# Substitutions in a minibinder against a DNA end protector protein

The surface covered by the binder, on the DNA end protector protein from a Chloroflexota bacterium, is a hydrophobic patch formed by short helices and loops and edged with lysines and arginines. The binder is a helical minibinder of 63 residues. All structures and binding effects here are computed, and none is measured.

Target sequence: MAQQDQTFLDKLKNAIRRNEGQPKTRNASQWFRRKVGALRAELRSRFSEVDTADEFYKTAKKTGRGNITPGAMASYFYDPKTKDKMKYYDRFPLIMCVKMYGNGFLGLNFHYLPPLLRAKLMDAIDRSKSVNYEGLARIKQIKPTVKRYLYKHITSRVVIVDDDEKEIALFLPTERFKKENKLVVWGDSRGMI

Starting binder sequence: MSRVERIVDELTQEVAEIFGLSREQARRVYRFALRRGGFSEEMSRDEIESRFSDLFFDWHELQ

Backbone model:
Amino acid sequence: MAQQDQTFLDKLKNAIRRNEGQPKTRNASQWFRRKVGALRAELRSRFSEVDTADEFYKTAKKTGRGNITPGAMASYFYDPKTKDKMKYYDRFPLIMCVKMYGNGFLGLNFHYLPPLLRAKLMDAIDRSKSVNYEGLARIKQIKPTVKRYLYKHITSRVVIVDDDEKEIALFLPTERFKKENKLVVWGDSRGMI
Amino acid sequence: MSRVERIVDELTQEVAEIFGLSREQARRVYRFALRRGGFSEEMSRDEIESRFSDLFFDWHELQ
């Protein structure tokens, strides 16, 4: 196959080779924390004074919420409504929006996928003329990664991931799972029907 | 058409709808999956679905 640009799979392979198996966890976490952390500190201060969804939506331009549409990739800090009932959850999702609602959206959280499958999925999307994003939830290995996110439970600015940032976002390990570690989460995702 | 072939055909049509594959691309996916999949009539539908998903993403790499 002759290619002008690197695929996501090529980018993943190169990153692994360059690190000789060492994880890039610190750099990815620092990059995302800087992008989101400054906004979260601002929102946390203002959020403690704000008690309604209306005030949160008034700040949506500053937070990037208005740009979460099907196909958009975004990251933010999240405090799940039902966390007490969840086996585990990710406090720092990296999502691709697949469907919108009035109070939130469905997002495919890439952190529930091992990096190899993230790369393959993104390459399939990039090679397609069009994608039925809602249909992604019907793919067996993808379905368990699709989560409902409520705007009211986002606790930071929403960072929209630009095209040139997608490699960094997808392959630096920024996940913040609670109650279980990522190896358990990835094992469950592969084993789910 | 065998049970396996029918299931793989159904799954092929689904990914073709999701990713906007042309009819010719869908035929290539179908043939690739059957050739490389090692499917047997003993496999449950769930097992076939899991294997097909992996094969579909592998097919994209080989384009």

Each round makes its substitutions in the running best, initially the starting binder, and is compared with it.

## Round 1: F19L+Q63N

Probably, F19L+Q63N leaves the binder binding the target less tightly. Binder F19, in helix 1, rests against target A124, I125, L136 and I139, while the terminal Q63 only grazes target R127. The variant cannot be placed reliably. Leucine may underfill the ring's space, though the two substitutions are not separated.

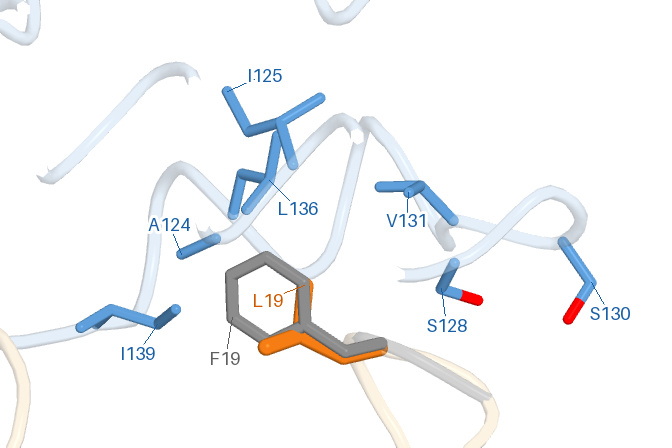
F19L near target A124, I125, L136 and I139, with the old side chain gray, the new one orange and target residues blue. Dashes in these pictures mark polar contacts in a single prediction; the discussion ignores those that don't recur across predictions.

## Round 2: E14A

Annotation for E14A: predicted to be affinity-reducing. Binder E14, in helix 1, forms a salt bridge with target R138, and with alanine the binding geometry becomes uncertain. A methyl group offers neither charge nor much surface to the arginine, and either loss could matter.

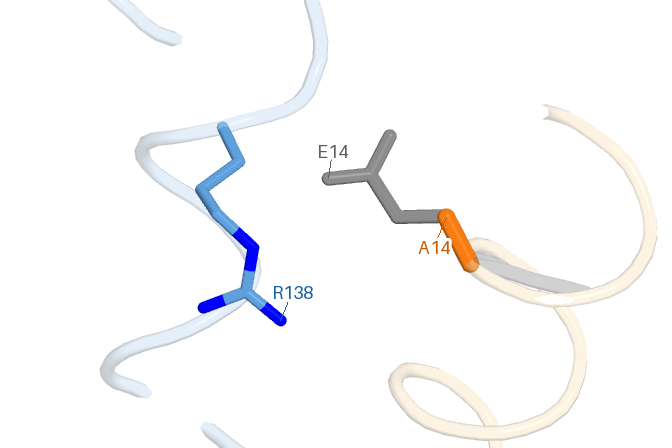
E14A beside target R138, with the variant laid onto the earlier design's pose.

## Round 3: E14I+L62F

Following E14I+L62F, the modelled complex shows impaired binding. Isoleucine removes the binder's salt bridge from position 14 to target R138, while binder L62, in helix 3, has no lasting target contact to lose. No dependable pose emerges, so the cost cannot be assigned to either.

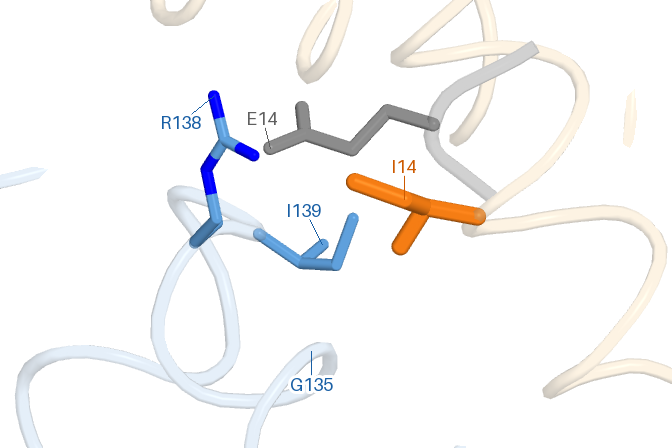
E14I beside target G135, R138 and I139.

## Round 4: G20I+D46E

The binder is changed by G20I+D46E. What follows for binding is predicted impairment. Its loop residue G20 brushes target S130, and D46, in helix 3, pairs with target K140. The variant's placement is unresolved. Branched isoleucine might strain the loop, or the longer glutamate might misalign the charge pair.

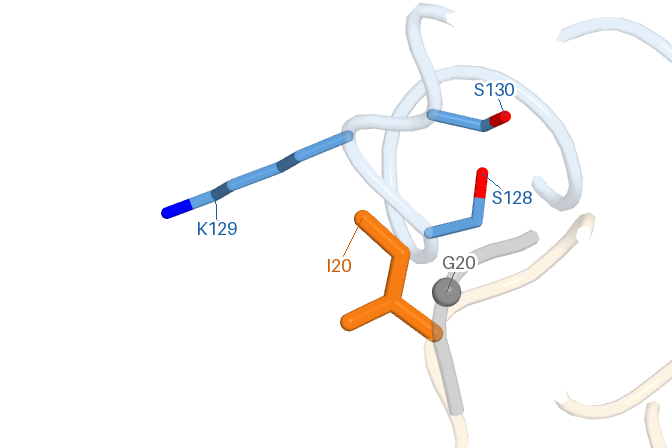
G20I beside target S128, K129 and S130.

## Round 5: I18N+E61R

What I18N+E61R produces, where the target is concerned, is weaker predicted binding. Binder I18, in helix 1, lies against target G135, L136 and I139. Binder E61, in helix 3, touches target L9 and forms a salt bridge with K120. A polar amide on a hydrophobic patch and an arginine facing lysine could each explain why no convincing complex is found.

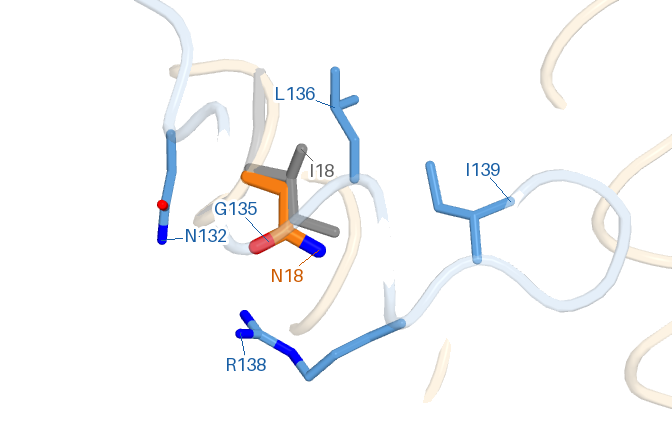
I18N near target G135, L136 and I139, with the variant laid onto the earlier design's pose.

## Round 6: I18L+D46S

Probably, I18L+D46S leaves the binder holding the target less tightly. Leucine keeps binder position 18 hydrophobic but changes its branching, and serine cannot reproduce D46's salt bridge to target K140. With the pose in doubt, poor fit and lost charge cannot be told apart.

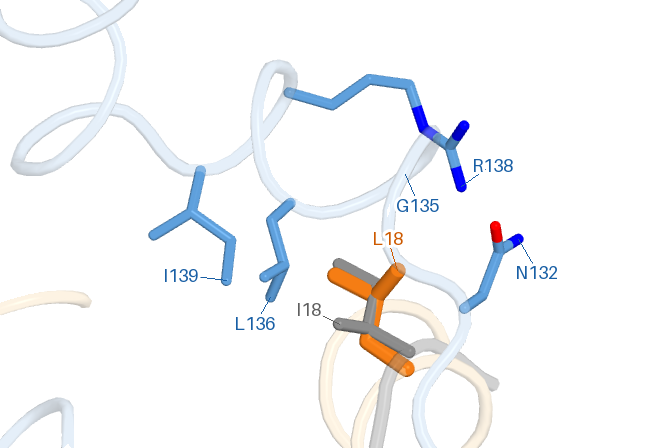
I18L among target N132, G135, L136 and I139.

## Round 7: H60F

Annotation for H60F: affinity-reducing, by prediction. Binder H60, in helix 3, leans on target A124 and R127, and its backbone hydrogen-bonds to R127. The variant does not settle into a trustworthy pose. A larger, wholly nonpolar ring may fit this edge of the site poorly.

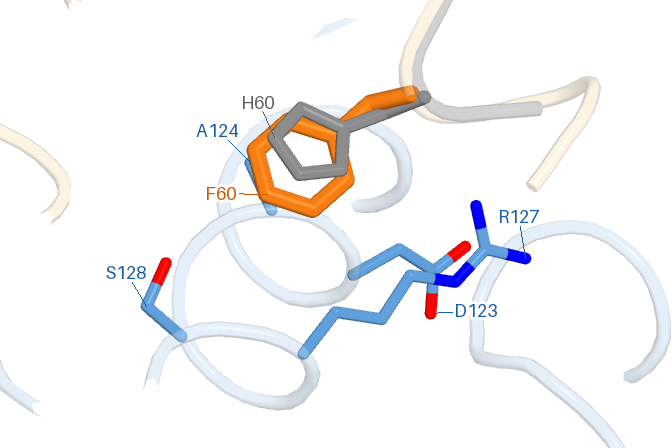
H60F near target D123, A124 and R127, with the variant laid onto the earlier design's pose.

## Round 8: D46E+S50N

Following D46E+S50N, the complex is expected to show impaired binding. Both binder positions face target K140 from helix 3, D46 through a salt bridge and S50 only glancingly. The new contacts cannot be read reliably. D46E again accompanies a loss, hinting that side-chain length matters, but it is never tried alone.

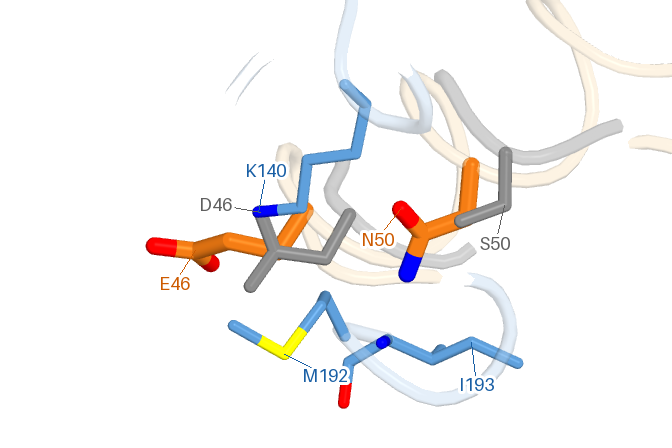
D46E+S50N near target K140, M192 and I193.

## Round 9: R27E

The binder is changed by R27E. What follows for binding is predicted enhancement. Position 27, in helix 2, makes no persistent target contact before or after, although binder F57 now also reaches target I139. Direct contacts at 27 do not explain the gain; a more negative binder may suit the positively charged rim. R27E enters the running best.

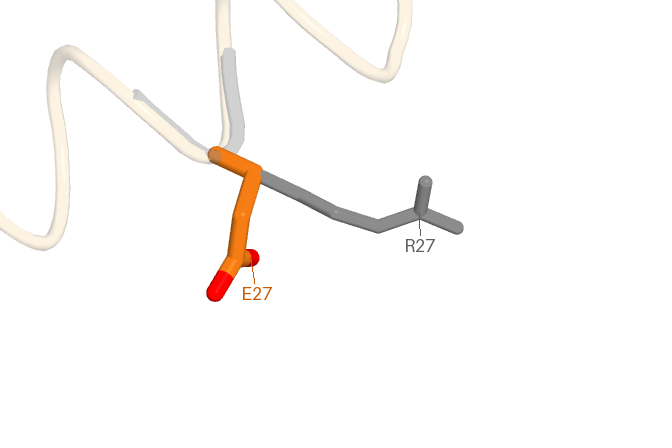
R27E, with no target residue close enough to be drawn.

## Round 10: F57Y+E61K

What F57Y+E61K produces is much weaker predicted binding. Binder F57, in helix 3, nestles among target L117, K120, L121, A124 and I139, and E61 lies against L9 and K120. The variant has no credible placement. Tyrosine would bring a hydroxyl into largely nonpolar surroundings, and lysine would face a like charge in K120.

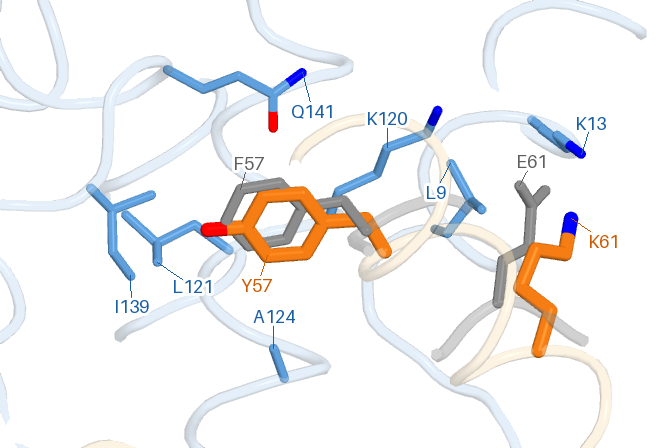
F57Y+E61K near target L9, K120, L121, A124 and I139.

## Round 11: D54H+H60V

Probably, D54H+H60V leaves the binder binding the target far more tightly. In helix 3, binder H54 keeps the aspartate's hydrogen bond to target Q141 and adds packing against it. V60 retains contact with target A124 and R127, adds D123 and regains the starting design's backbone hydrogen bond to R127. Closer fit at both positions plausibly helps, but their shares are unknown. Both are carried forward.

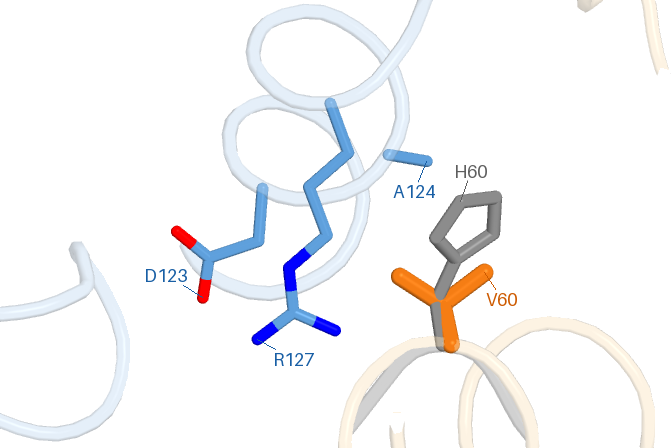
H60V beside target D123, A124 and R127.

## Round 12: E14S+E61L

Annotation for E14S+E61L: computed to be affinity-reducing. Binder S14 makes just a hydrogen bond to target R138, where glutamate offered packing and a salt bridge. L61 keeps contact with target L9 and K120 but leaves D123, shedding both packing and a close like charge. Lost contact surface may outweigh that relief, even though binder I18 and F19 gain some.

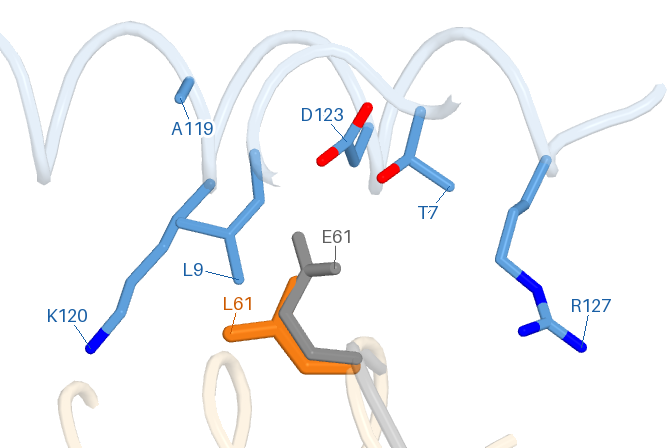
E61L near target L9, K120 and D123.

## Round 13: E14V+G20S

Following E14V+G20S, the modelled complex shows improved binding. Binder V14 gives up the salt bridge but still packs against target R138. S20 hydrogen-bonds to both the backbone and side chain of target S130, which glycine merely brushed, and the backbone of binder S50 gains a bond to target Q141. The charge at 14 is therefore dispensable here, perhaps because the new hydrogen bonds compensate. Both substitutions join the running best.

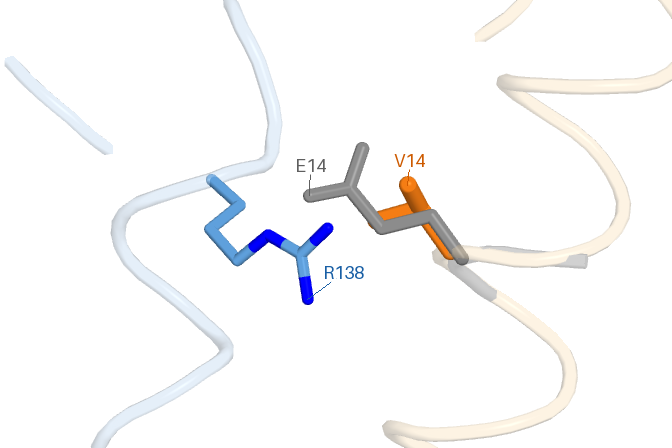
E14V beside target R138.

## Round 14: V14I+F19Y

The binder is changed by V14I+F19Y. What follows for binding is a large predicted impairment. Isoleucine adds a carbon where binder V14 meets target R138, and tyrosine adds a hydroxyl where F19 meets the hydrophobic patch. The pose becomes unreliable. Burying that hydroxyl is a plausible cost, but isoleucine at 14 also accompanies the loss in round 3.

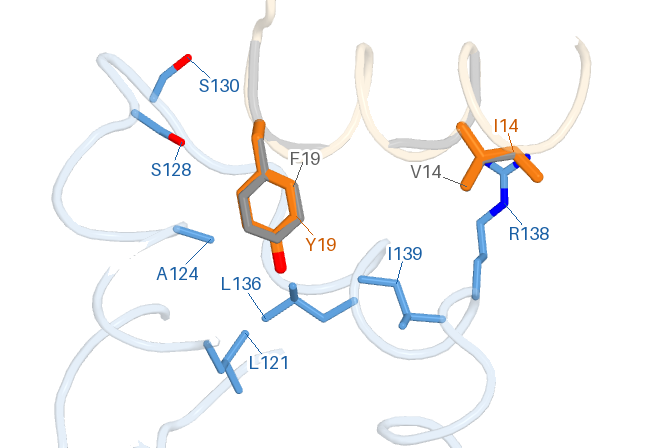
V14I+F19Y near target A124, L136, R138 and I139, with the variant laid onto the earlier design's pose.

## Round 15: S50D+D58E

What S50D+D58E produces, where the target is concerned, is weaker modelled binding. Binder S50 hydrogen-bonds to target Q141 and I193 and packs against I193, whereas D50 touches only K140. In the same helix, E58 loses D58's salt bridge to target K120, which pairs with binder E61 instead. Binder H54 also leaves I193, and F57 trades target A124 for I142, suggesting that helix 3 shifts to a poorer fit.

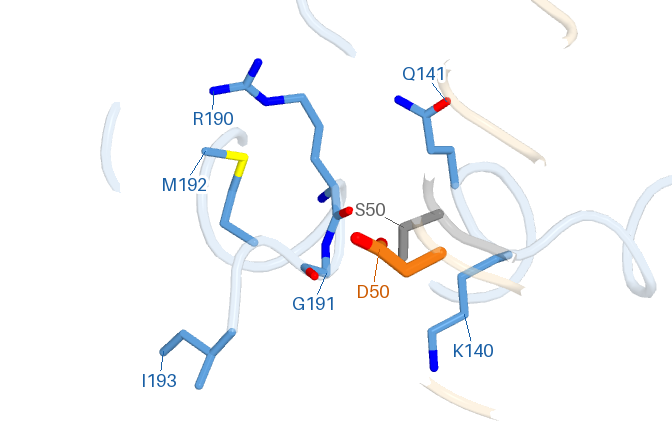
S50D near target K140, Q141 and I193.

## Round 16: I18G+E61Y

Probably, I18G+E61Y leaves the binder less tightly bound. Binder G18 keeps the backbone hydrogen bond to target N132 but loses all packing on G135, L136 and I139. Y61 preserves contact with target L9, K120 and D123, replacing repulsion from D123 with a hydrogen bond. The stripped hydrophobic contact seems the likelier cost, and a new salt bridge from binder E49 to target K140 does not rescue the pair.

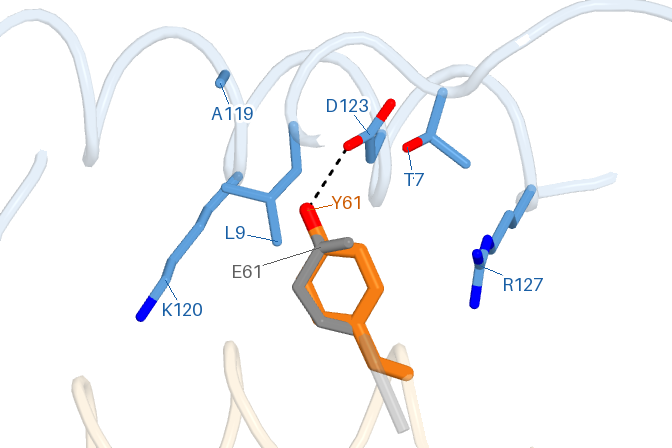
E61Y near target L9, K120 and D123.

## Round 17: F19I

Annotation for F19I: predicted to be strongly affinity-reducing. Replacing the binder ring that covers target A124, I125, L136 and I139 is enough to leave the complex poorly defined. Hydrophobicity alone appears insufficient: the patch probably needs phenylalanine's size and flat shape.

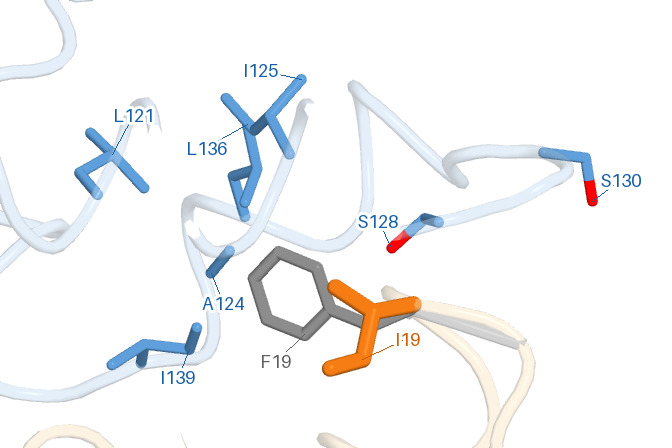
F19I among target A124, I125, L136 and I139.

## Round 18: F19L+F57Y

Following F19L+F57Y, the complex is predicted to show severely impaired binding. Both binder phenylalanines contact target A124 and I139, and altering them together gives no reliable pose. Lost volume at 19 and added polarity at 57 would fit the earlier rounds, though neither substitution is isolated.

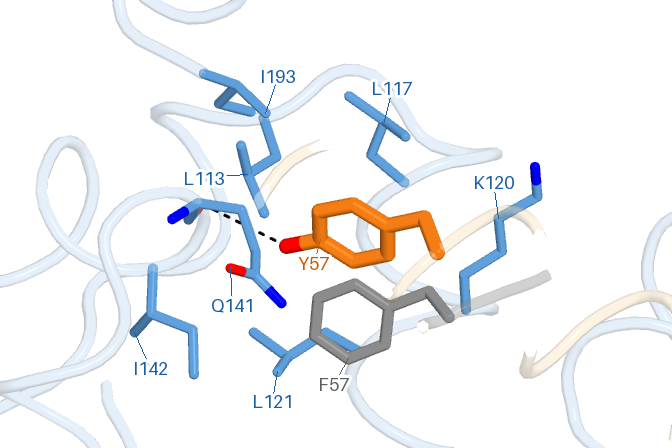
F57Y near target L117, K120, L121 and Q141.

## The best design and what the target wants

The overall best is the design from round 13, carrying E14V+G20S+R27E+D54H+H60V. Its interface is confidently modelled, and its predicted binding is far better than the starting binder's.

Final binder sequence: MSRVERIVDELTQVVAEIFSLSREQAERVYRFALRRGGFSEEMSRDEIESRFSHLFFDWVELQ

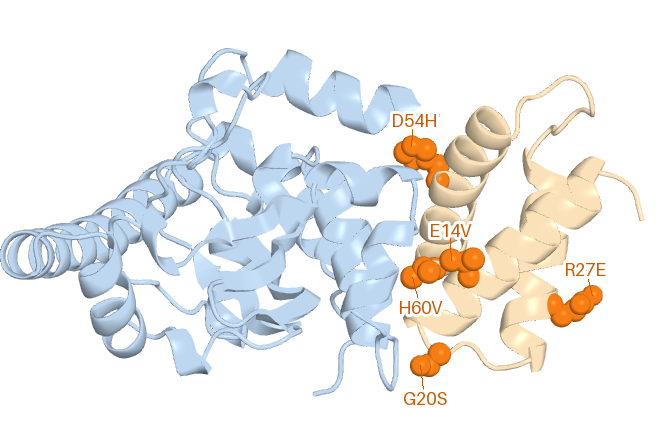
The final complex, with the target pale blue, the binder pale orange and side chains that differ from the start as orange spheres.

The predictions favor a hydrophobic center of binder I18, F19 and F57 over target L121, A124, I125, L136 and I139. The evidence is clearest for phenylalanine at 19, where a single substitution is very costly. Support for I18 and F57 comes from paired substitutions.

Around this center, they favor compact or hydrogen-bonding binder side chains: valine at 14 against target R138, valine at 60 against A124, serine at 20 for S130, and serine at 50 with histidine at 54 for Q141 and I193. Binder E17, D46 and D58 supply acids for target R138, K140 and K120, respectively. Glutamate is also favored over arginine at binder position 27, away from the interface.

The predictions argue against shrinking the central side chains or making them polar, and against phenylalanine at 60. More tentatively, they disfavor lengthening the aspartates at 46 and 58 or placing a positive charge at 61, beside target K120.